Side-chain replacements in a minibinder against an inorganic diphosphatase

The target is an inorganic diphosphatase from Bacteria candidate phyla.

Target sequence: MKIYLSHSTNYDYEKDLYGPLKTSSMGREHQILFPHDTENSSANSKDPILHGDLVIAEVSYPSTGQGIELGWANDGDMPILCIYKKNAKISSALRFITNELIEYENEEDMLNKLTTWLSAKN

Starting binder sequence: SLEKLRKKLRKLLKAVVEDFEGDDPKILQDIVNDFFKNFGNVGAEELDDFYKKVIDFFDKNNDEDLDFAIGLLMVQYRQLRKALEEAEAEEQ

Predicted structure:
Amino acid sequence: MKIYLSHSTNYDYEKDLYGPLKTSSMGREHQILFPHDTENSSANSKDPILHGDLVIAEVSYPSTGQGIELGWANDGDMPILCIYKKNAKISSALRFITNELIEYENEEDMLNKLTTWLSAKN
Amino acid sequence: SLEKLRKKLRKLLKAVVEDFEGDDPKILQDIVNDFFKNFGNVGAEELDDFYKKVIDFFDKNNDEDLDFAIGLLMVQYRQLRKALEEAEAEEQ
């Protein structure tokens, strides 16, 4: 699958999101776009979002930029999977754009739940 | 469709008002309620005026939950604004 990874920059996403995903089987089995990698640091993310297969969004740290990205995805009827940390205060507005929300407790739990969800999606 | 876009924006605005925990919630409620009085007949100019009022209100608030909702609002506003502009041009 071609996957756009939507997230805010309000935390150490390179350590907590990019690292785990890049070293996982997901990084080998799927074409994951990491928007803030140097080769992808374009200001315009709309085309990758609308021309992929799935948006995975880490929504533990709300941002206006992520709201715009998920708004584009929703307008284009793109599938959206949201993941969030246990005890995170997530936006109530998420329910307008997706019913697919997954709570995770730690890095290992995040990877396991993502892998399971992706395997079940045929 | 124009009706689908109006419905999406209405639902988003209701959730934003209900979840708002910042300062002066009555001001936001009044802005949104006033807009809803004529919602079915709002043209592009009235939508622009409403959008400016809402953005100005949110600029004075630093509620992190609103940051995401503002992003969604920007997209929904642009979609509805475009649809209204197209509908008005077809009536000419």

Every structure and effect described here comes from computational prediction rather than measurement.

The first candidate carries L12R, in helix 1 of the binder, where the leucine only grazes the target's Ala93 and Phe96. It ranks worse than the starting design, which remains the parent sequence. Arg12 hydrogen-bonds to the target's Asn74 and forms a salt bridge with Asp75, as does the binder's Lys8. These polar contacts probably fail to make up for removing a compact hydrophobic residue from beside a nonpolar patch.

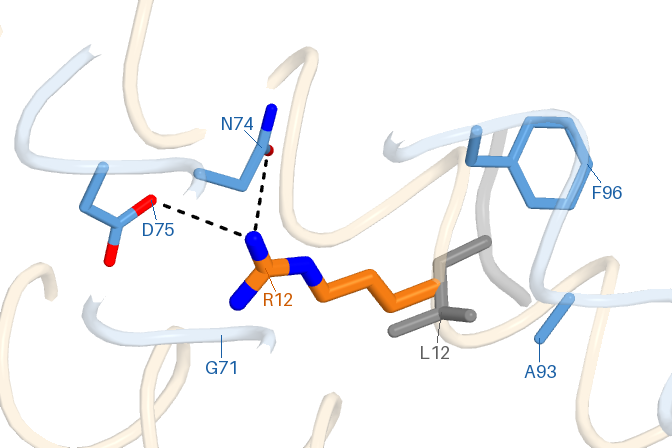
L12R beside the target's Asn74, Asp75, Ala93 and Phe96, with the old side chain gray, the new one orange and target residues blue. These views use one predicted model apiece and draw its polar contacts as dashes; the text counts only contacts that most of the models share.

About a turn along the same helix, A15L replaces an alanine that just brushes the target's Ser92. This is predicted to improve binding, and the candidate becomes the parent sequence. Leu15 reaches the target's Phe96, so the likely benefit is nonpolar contact with a ring that the alanine's methyl group could not reach.

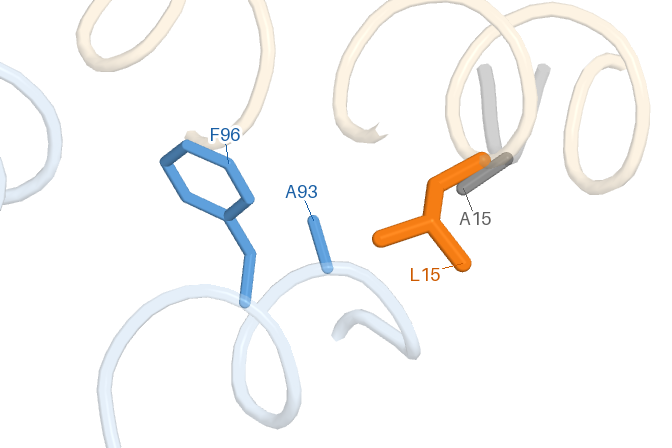
A15L with the target's Ala93 and Phe96.

L72M alters a leucine in binder helix 4 that lies against the target's Gly67, Ala93, Phe96 and Ile97. The result is a predicted loss, and leucine stays. Met72 keeps three of those partners but exchanges Phe96 for Leu70, while the binder's Phe68 picks up the target's Pro62. Losing the aromatic neighbor may matter, as may the cost of ordering a more flexible side chain.

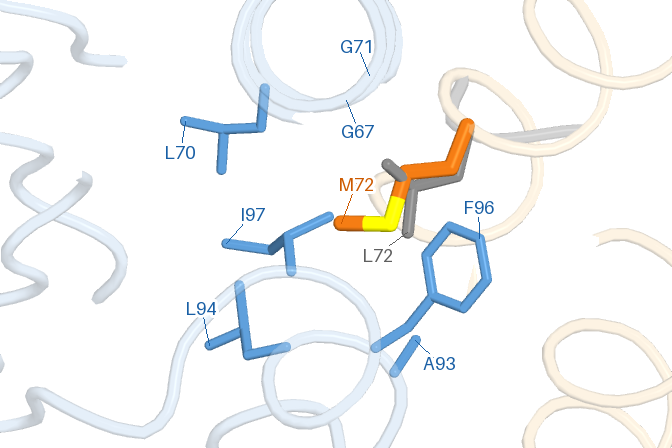
L72M among the target's Gly67, Leu70, Ala93, Phe96 and Ile97.

L12W returns to the binder's Leu12, which in the parent sequence rests on the target's Phe96. The candidate ranks far worse and is dropped. The binder can no longer be placed on the target with confidence, so there are no new contacts to read. The indole may simply be too bulky for the space.

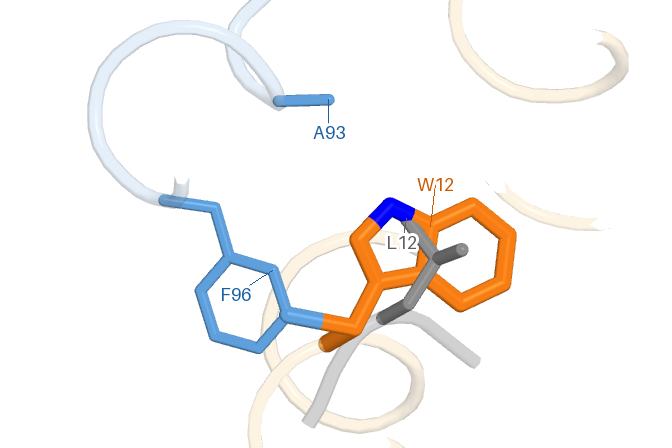
L12W near the target's Ala93 and Phe96.

G71A adds a methyl group in binder helix 4, where the glycine lightly touches the target's Thr64, Gly67 and Ile68. It is predicted to impair binding severely, again leaving no reliable arrangement of the complex, and glycine is kept. My reading is that the two helices approach so closely here that even a methyl group pushes them apart.

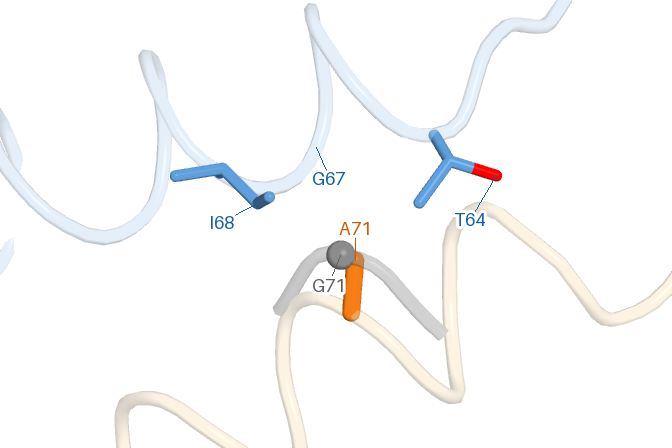
G71A opposite the target's Thr64, Gly67 and Ile68.

A turn earlier in helix 4, D67Y replaces an aspartate that contacts the target's Ser63 and makes a backbone hydrogen bond to Thr64. The ranking is essentially unchanged, so the parent sequence stands. Tyr67 preserves both interactions and adds the target's Pro62, while the binder's Gln79 loses its packing against the target's Asp75. A bond made through the backbone would plausibly survive very different side chains.

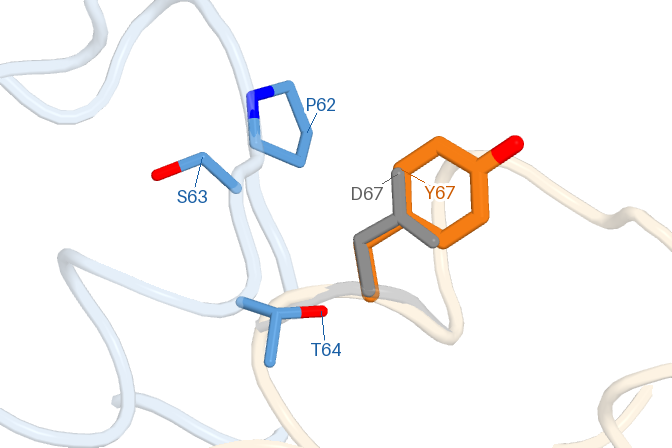
D67Y with the target's Pro62, Ser63 and Thr64.

Q76E puts a charge on a helix 4 position whose glutamine leans on the target's Phe96. The predicted effect is neutral, and it is not carried forward. Glu76 still meets the ring, as its similar shape would suggest. It also sits near the like charge of the target's Asp75, with no evident penalty.

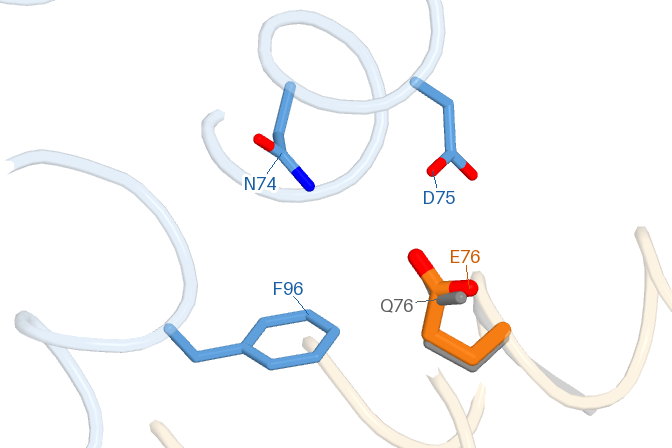
Q76E near the target's Asn74, Asp75 and Phe96.

In the binder loop before helix 4, E64D shortens a glutamate that has only a glancing contact with the target's Pro62. This candidate ranks level with the parent sequence and is set aside. Asp64 has no persistent partner on the target, suggesting that the original contact contributes little.

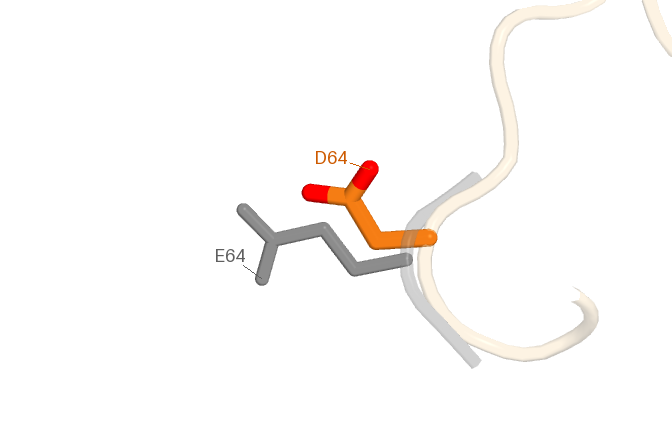
E64D, with no target residue close enough to be drawn.

V42L enlarges a binder loop residue that makes no lasting contact with the target. It is expected neither to help nor to hurt, and valine stays. The leucine is just as uninvolved, so its extra nonpolar surface presumably has nothing on the target to cover.

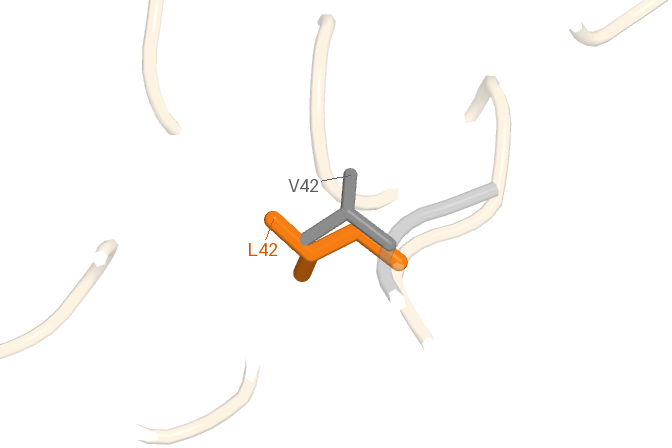
V42L, with no target residue near enough to show.

Back in helix 1, K11R replaces a lysine that lies along the target's Phe96. Predicted binding is about the same, and lysine is retained. Arg11 keeps the packing and adds a hydrogen bond to the backbone of Phe96. Either long side chain can cover the ring, and the extra bond may do little more than replace one to water.

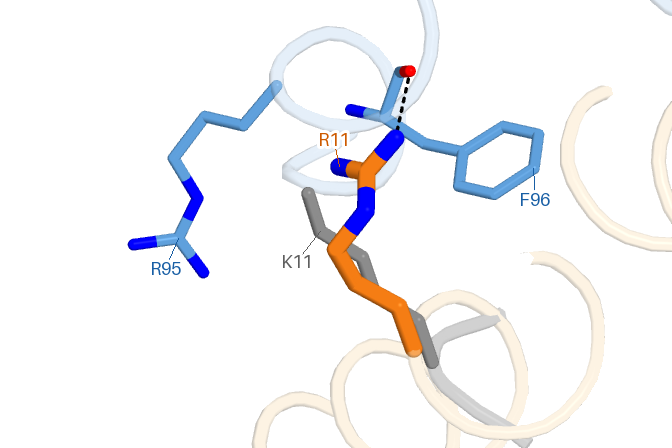
K11R beside the target's Arg95 and Phe96.

D67N removes the charge from the binder's Asp67, the residue that touches the target's Ser63 and bonds through the backbone to Thr64. The ranking hardly moves, and the parent sequence is kept. Asn67 makes the same contacts. Taken with the tyrosine, this suggests that the position does not need a negative charge.

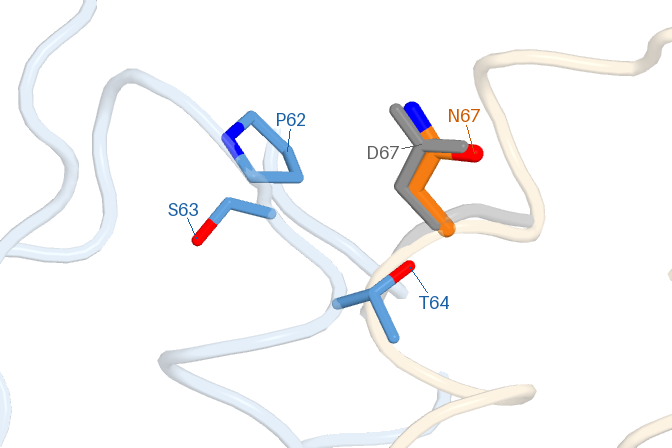
D67N with the target's Pro62, Ser63 and Thr64.

D65T changes a binder loop aspartate that both packs against the target's Lys89 and forms a salt bridge with it. There is no clear predicted gain or loss, so aspartate stays. Thr65 keeps the packing without the ion pair. Salt bridges between loops are often weakened by water, which could explain why this one seems dispensable.

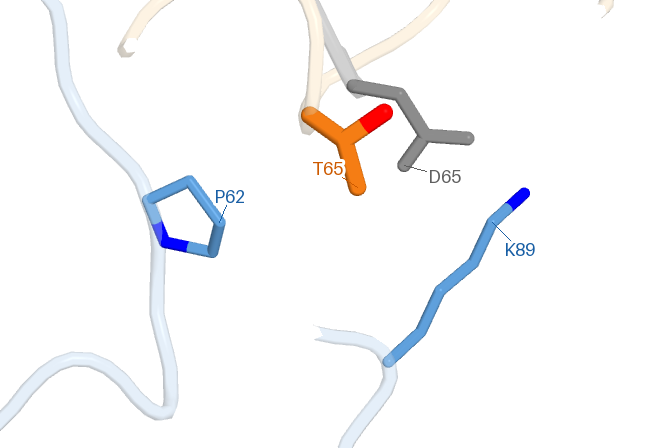
D65T near the target's Pro62 and Lys89.

Further along helix 4, Q79M replaces a glutamine that touches and hydrogen-bonds to the target's Asp75. The candidate ranks alongside the parent sequence and is not adopted. Met79 holds the contact but loses the bond, while the binder's Lys8 gains one to the target's Asn74. Either the two changes offset each other or neither counts for much.

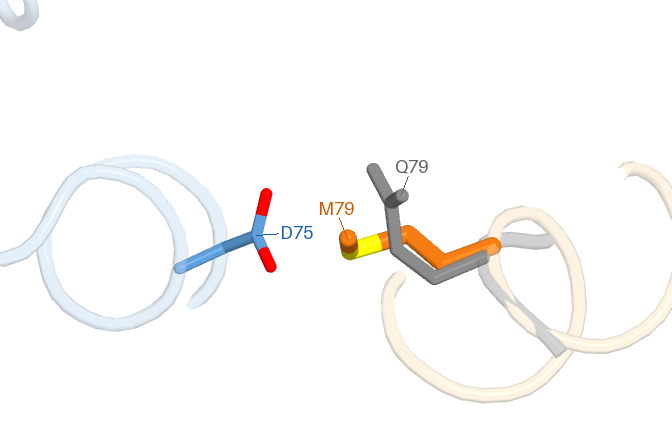
Q79M next to the target's Asp75.

F68Q exchanges an aromatic ring in binder helix 4 for a polar amide. The phenylalanine is extensively engaged, touching the target's Gln66, Gly67, Leu70, Ser91, Ala93 and Leu94. The replacement is a predicted gain and joins A15L in the parent sequence. Gln68 lies against the target's Pro62 and Leu94 and hydrogen-bonds to Gln66.

The surrounding contacts shift too. The binder's Leu72 gains the target's Leu70 and gives up Ala93, the binder's Met74 reaches the target's Thr64, and the binder's Leu15 slips off the target's Phe96. This partly polar site probably suits a slim hydrogen-bonding side chain better than a ring, however extensive the ring's contacts look.

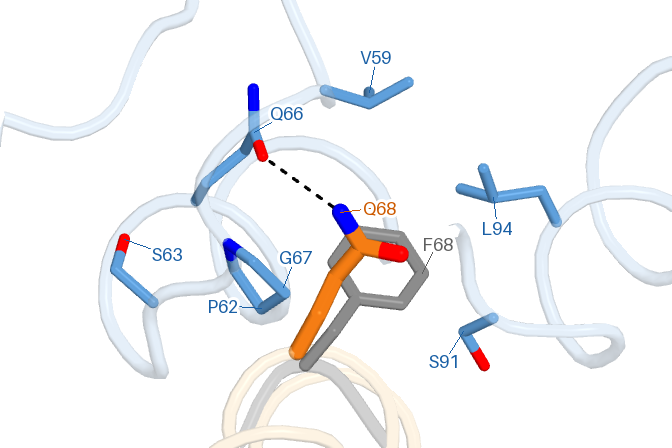
F68Q among the target's Val59, Pro62, Gln66, Gly67, Ser91 and Leu94.

L72F enlarges the binder's Leu72, which now contacts the target's Gly67, Leu70 and Ile97. It is expected to help, and the parent sequence takes it up. Phe72 keeps those partners and adds Leu94 and Phe96. A broad, rigid ring seems to fill this hydrophobic hollow better than leucine or methionine, although methionine was tried only with Phe68 still present, and Phe72 only without it.

Elsewhere, the binder's Leu15 returns to the target's Phe96, and the binder's Asp19 hydrogen-bonds to the backbone of the target's Ala93. The binder's Asp67 trades its backbone bond to the target's Thr64 for packing against Pro62, so that bond appears not to be essential.

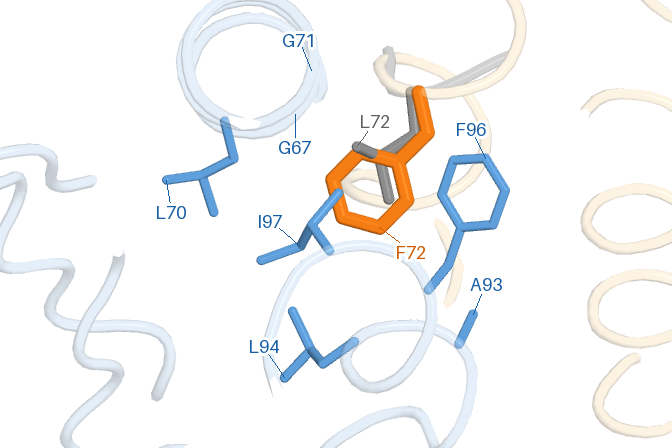
L72F among the target's Gly67, Leu70, Ala93, Leu94, Phe96 and Ile97.

M74I introduces a branched side chain in helix 4, where the methionine rests against the target's Ile68. The predicted effect is negligible, and methionine stays. Ile74 meets the same partner, so either hydrophobic shape appears adequate for this contact.

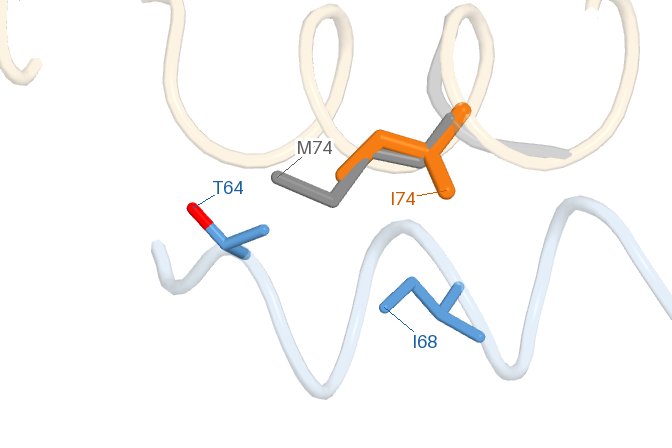
M74I with the target's Thr64 and Ile68.

L12W is now made in the parent sequence containing Leu15, Gln68 and Phe72, where the binder's Leu12 still sits against the target's Phe96. It ranks worse, and leucine is kept. This time the complex can be modelled, with Trp12 on Phe96, but contacts along helix 4 rearrange. The binder's Gln68 loses the target's Pro62 and a hydrogen bond to the backbone of Val59, and touches Leu70 instead. The binder's Asp67 also leaves Pro62 and regains its backbone bond to Thr64, while the binder's Phe72 forms a main-chain hydrogen bond with the target's Gly67. Accommodating the indole apparently shifts the binder, consistent with a site best suited to something of leucine's size.

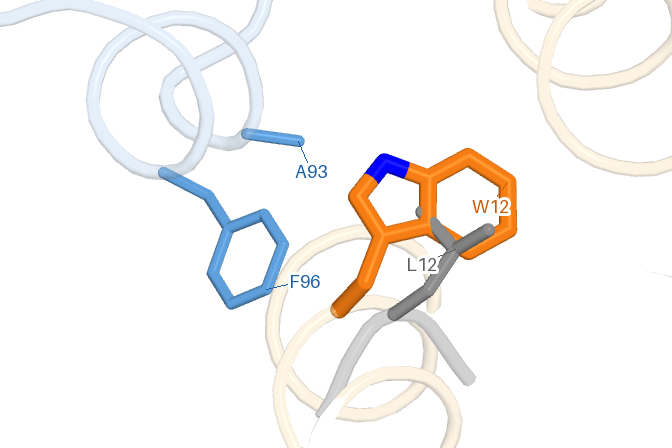
L12W in the binder carrying Gln68 and Phe72, near the target's Ala93 and Phe96.

The best design overall combines A15L, F68Q and L72F. It ranks far better than the starting design, and its interface is predicted with confidence.

Final binder sequence: SLEKLRKKLRKLLKLVVEDFEGDDPKILQDIVNDFFKNFGNVGAEELDDFYKKVIDFFDKNNDEDLDQAIGFLMVQYRQLRKALEEAEAEEQ

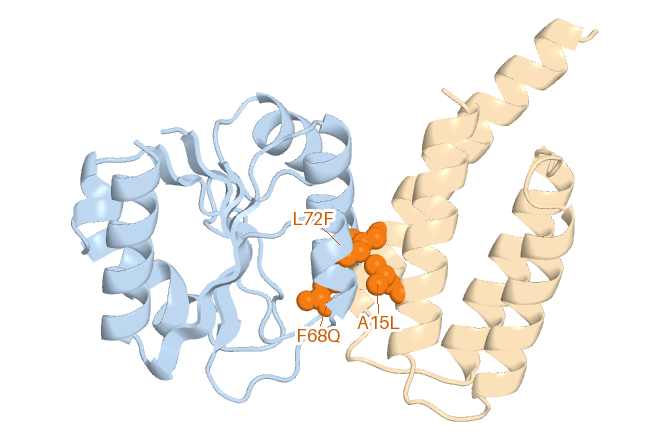
The whole final complex, with the target pale blue, the binder pale orange and side chains that differ from the start as orange spheres.

For this target, the predictions favor a hydrophobic center built from binder helices 1 and 4. Leucines at binder positions 12 and 15 cover the target's Phe96, with Lys11 alongside, and a phenylalanine at 72 fits among the target's Gly67, Leu70, Leu94, Phe96 and Ile97. Binder position 71 is best left as glycine, while 74 accepts methionine or isoleucine against the target's Ile68. At binder position 68 they favor glutamine, which can hydrogen-bond to the target's Gln66 and the backbone of Val59.

The binder's Val75 packs against the target's Ile68, Gly71 and Trp72, its Asp19 bonds to the target's Ser91, Ser92 and Ala93, and its Glu21 pairs with the target's Lys89, but none of these was varied. Binder positions 11, 64, 65, 67, 76 and 79 tolerate the replacements tried without benefiting from them. What the predictions disfavor is arginine or tryptophan at binder position 12, methionine in place of leucine at 72, and even a methyl group at 71.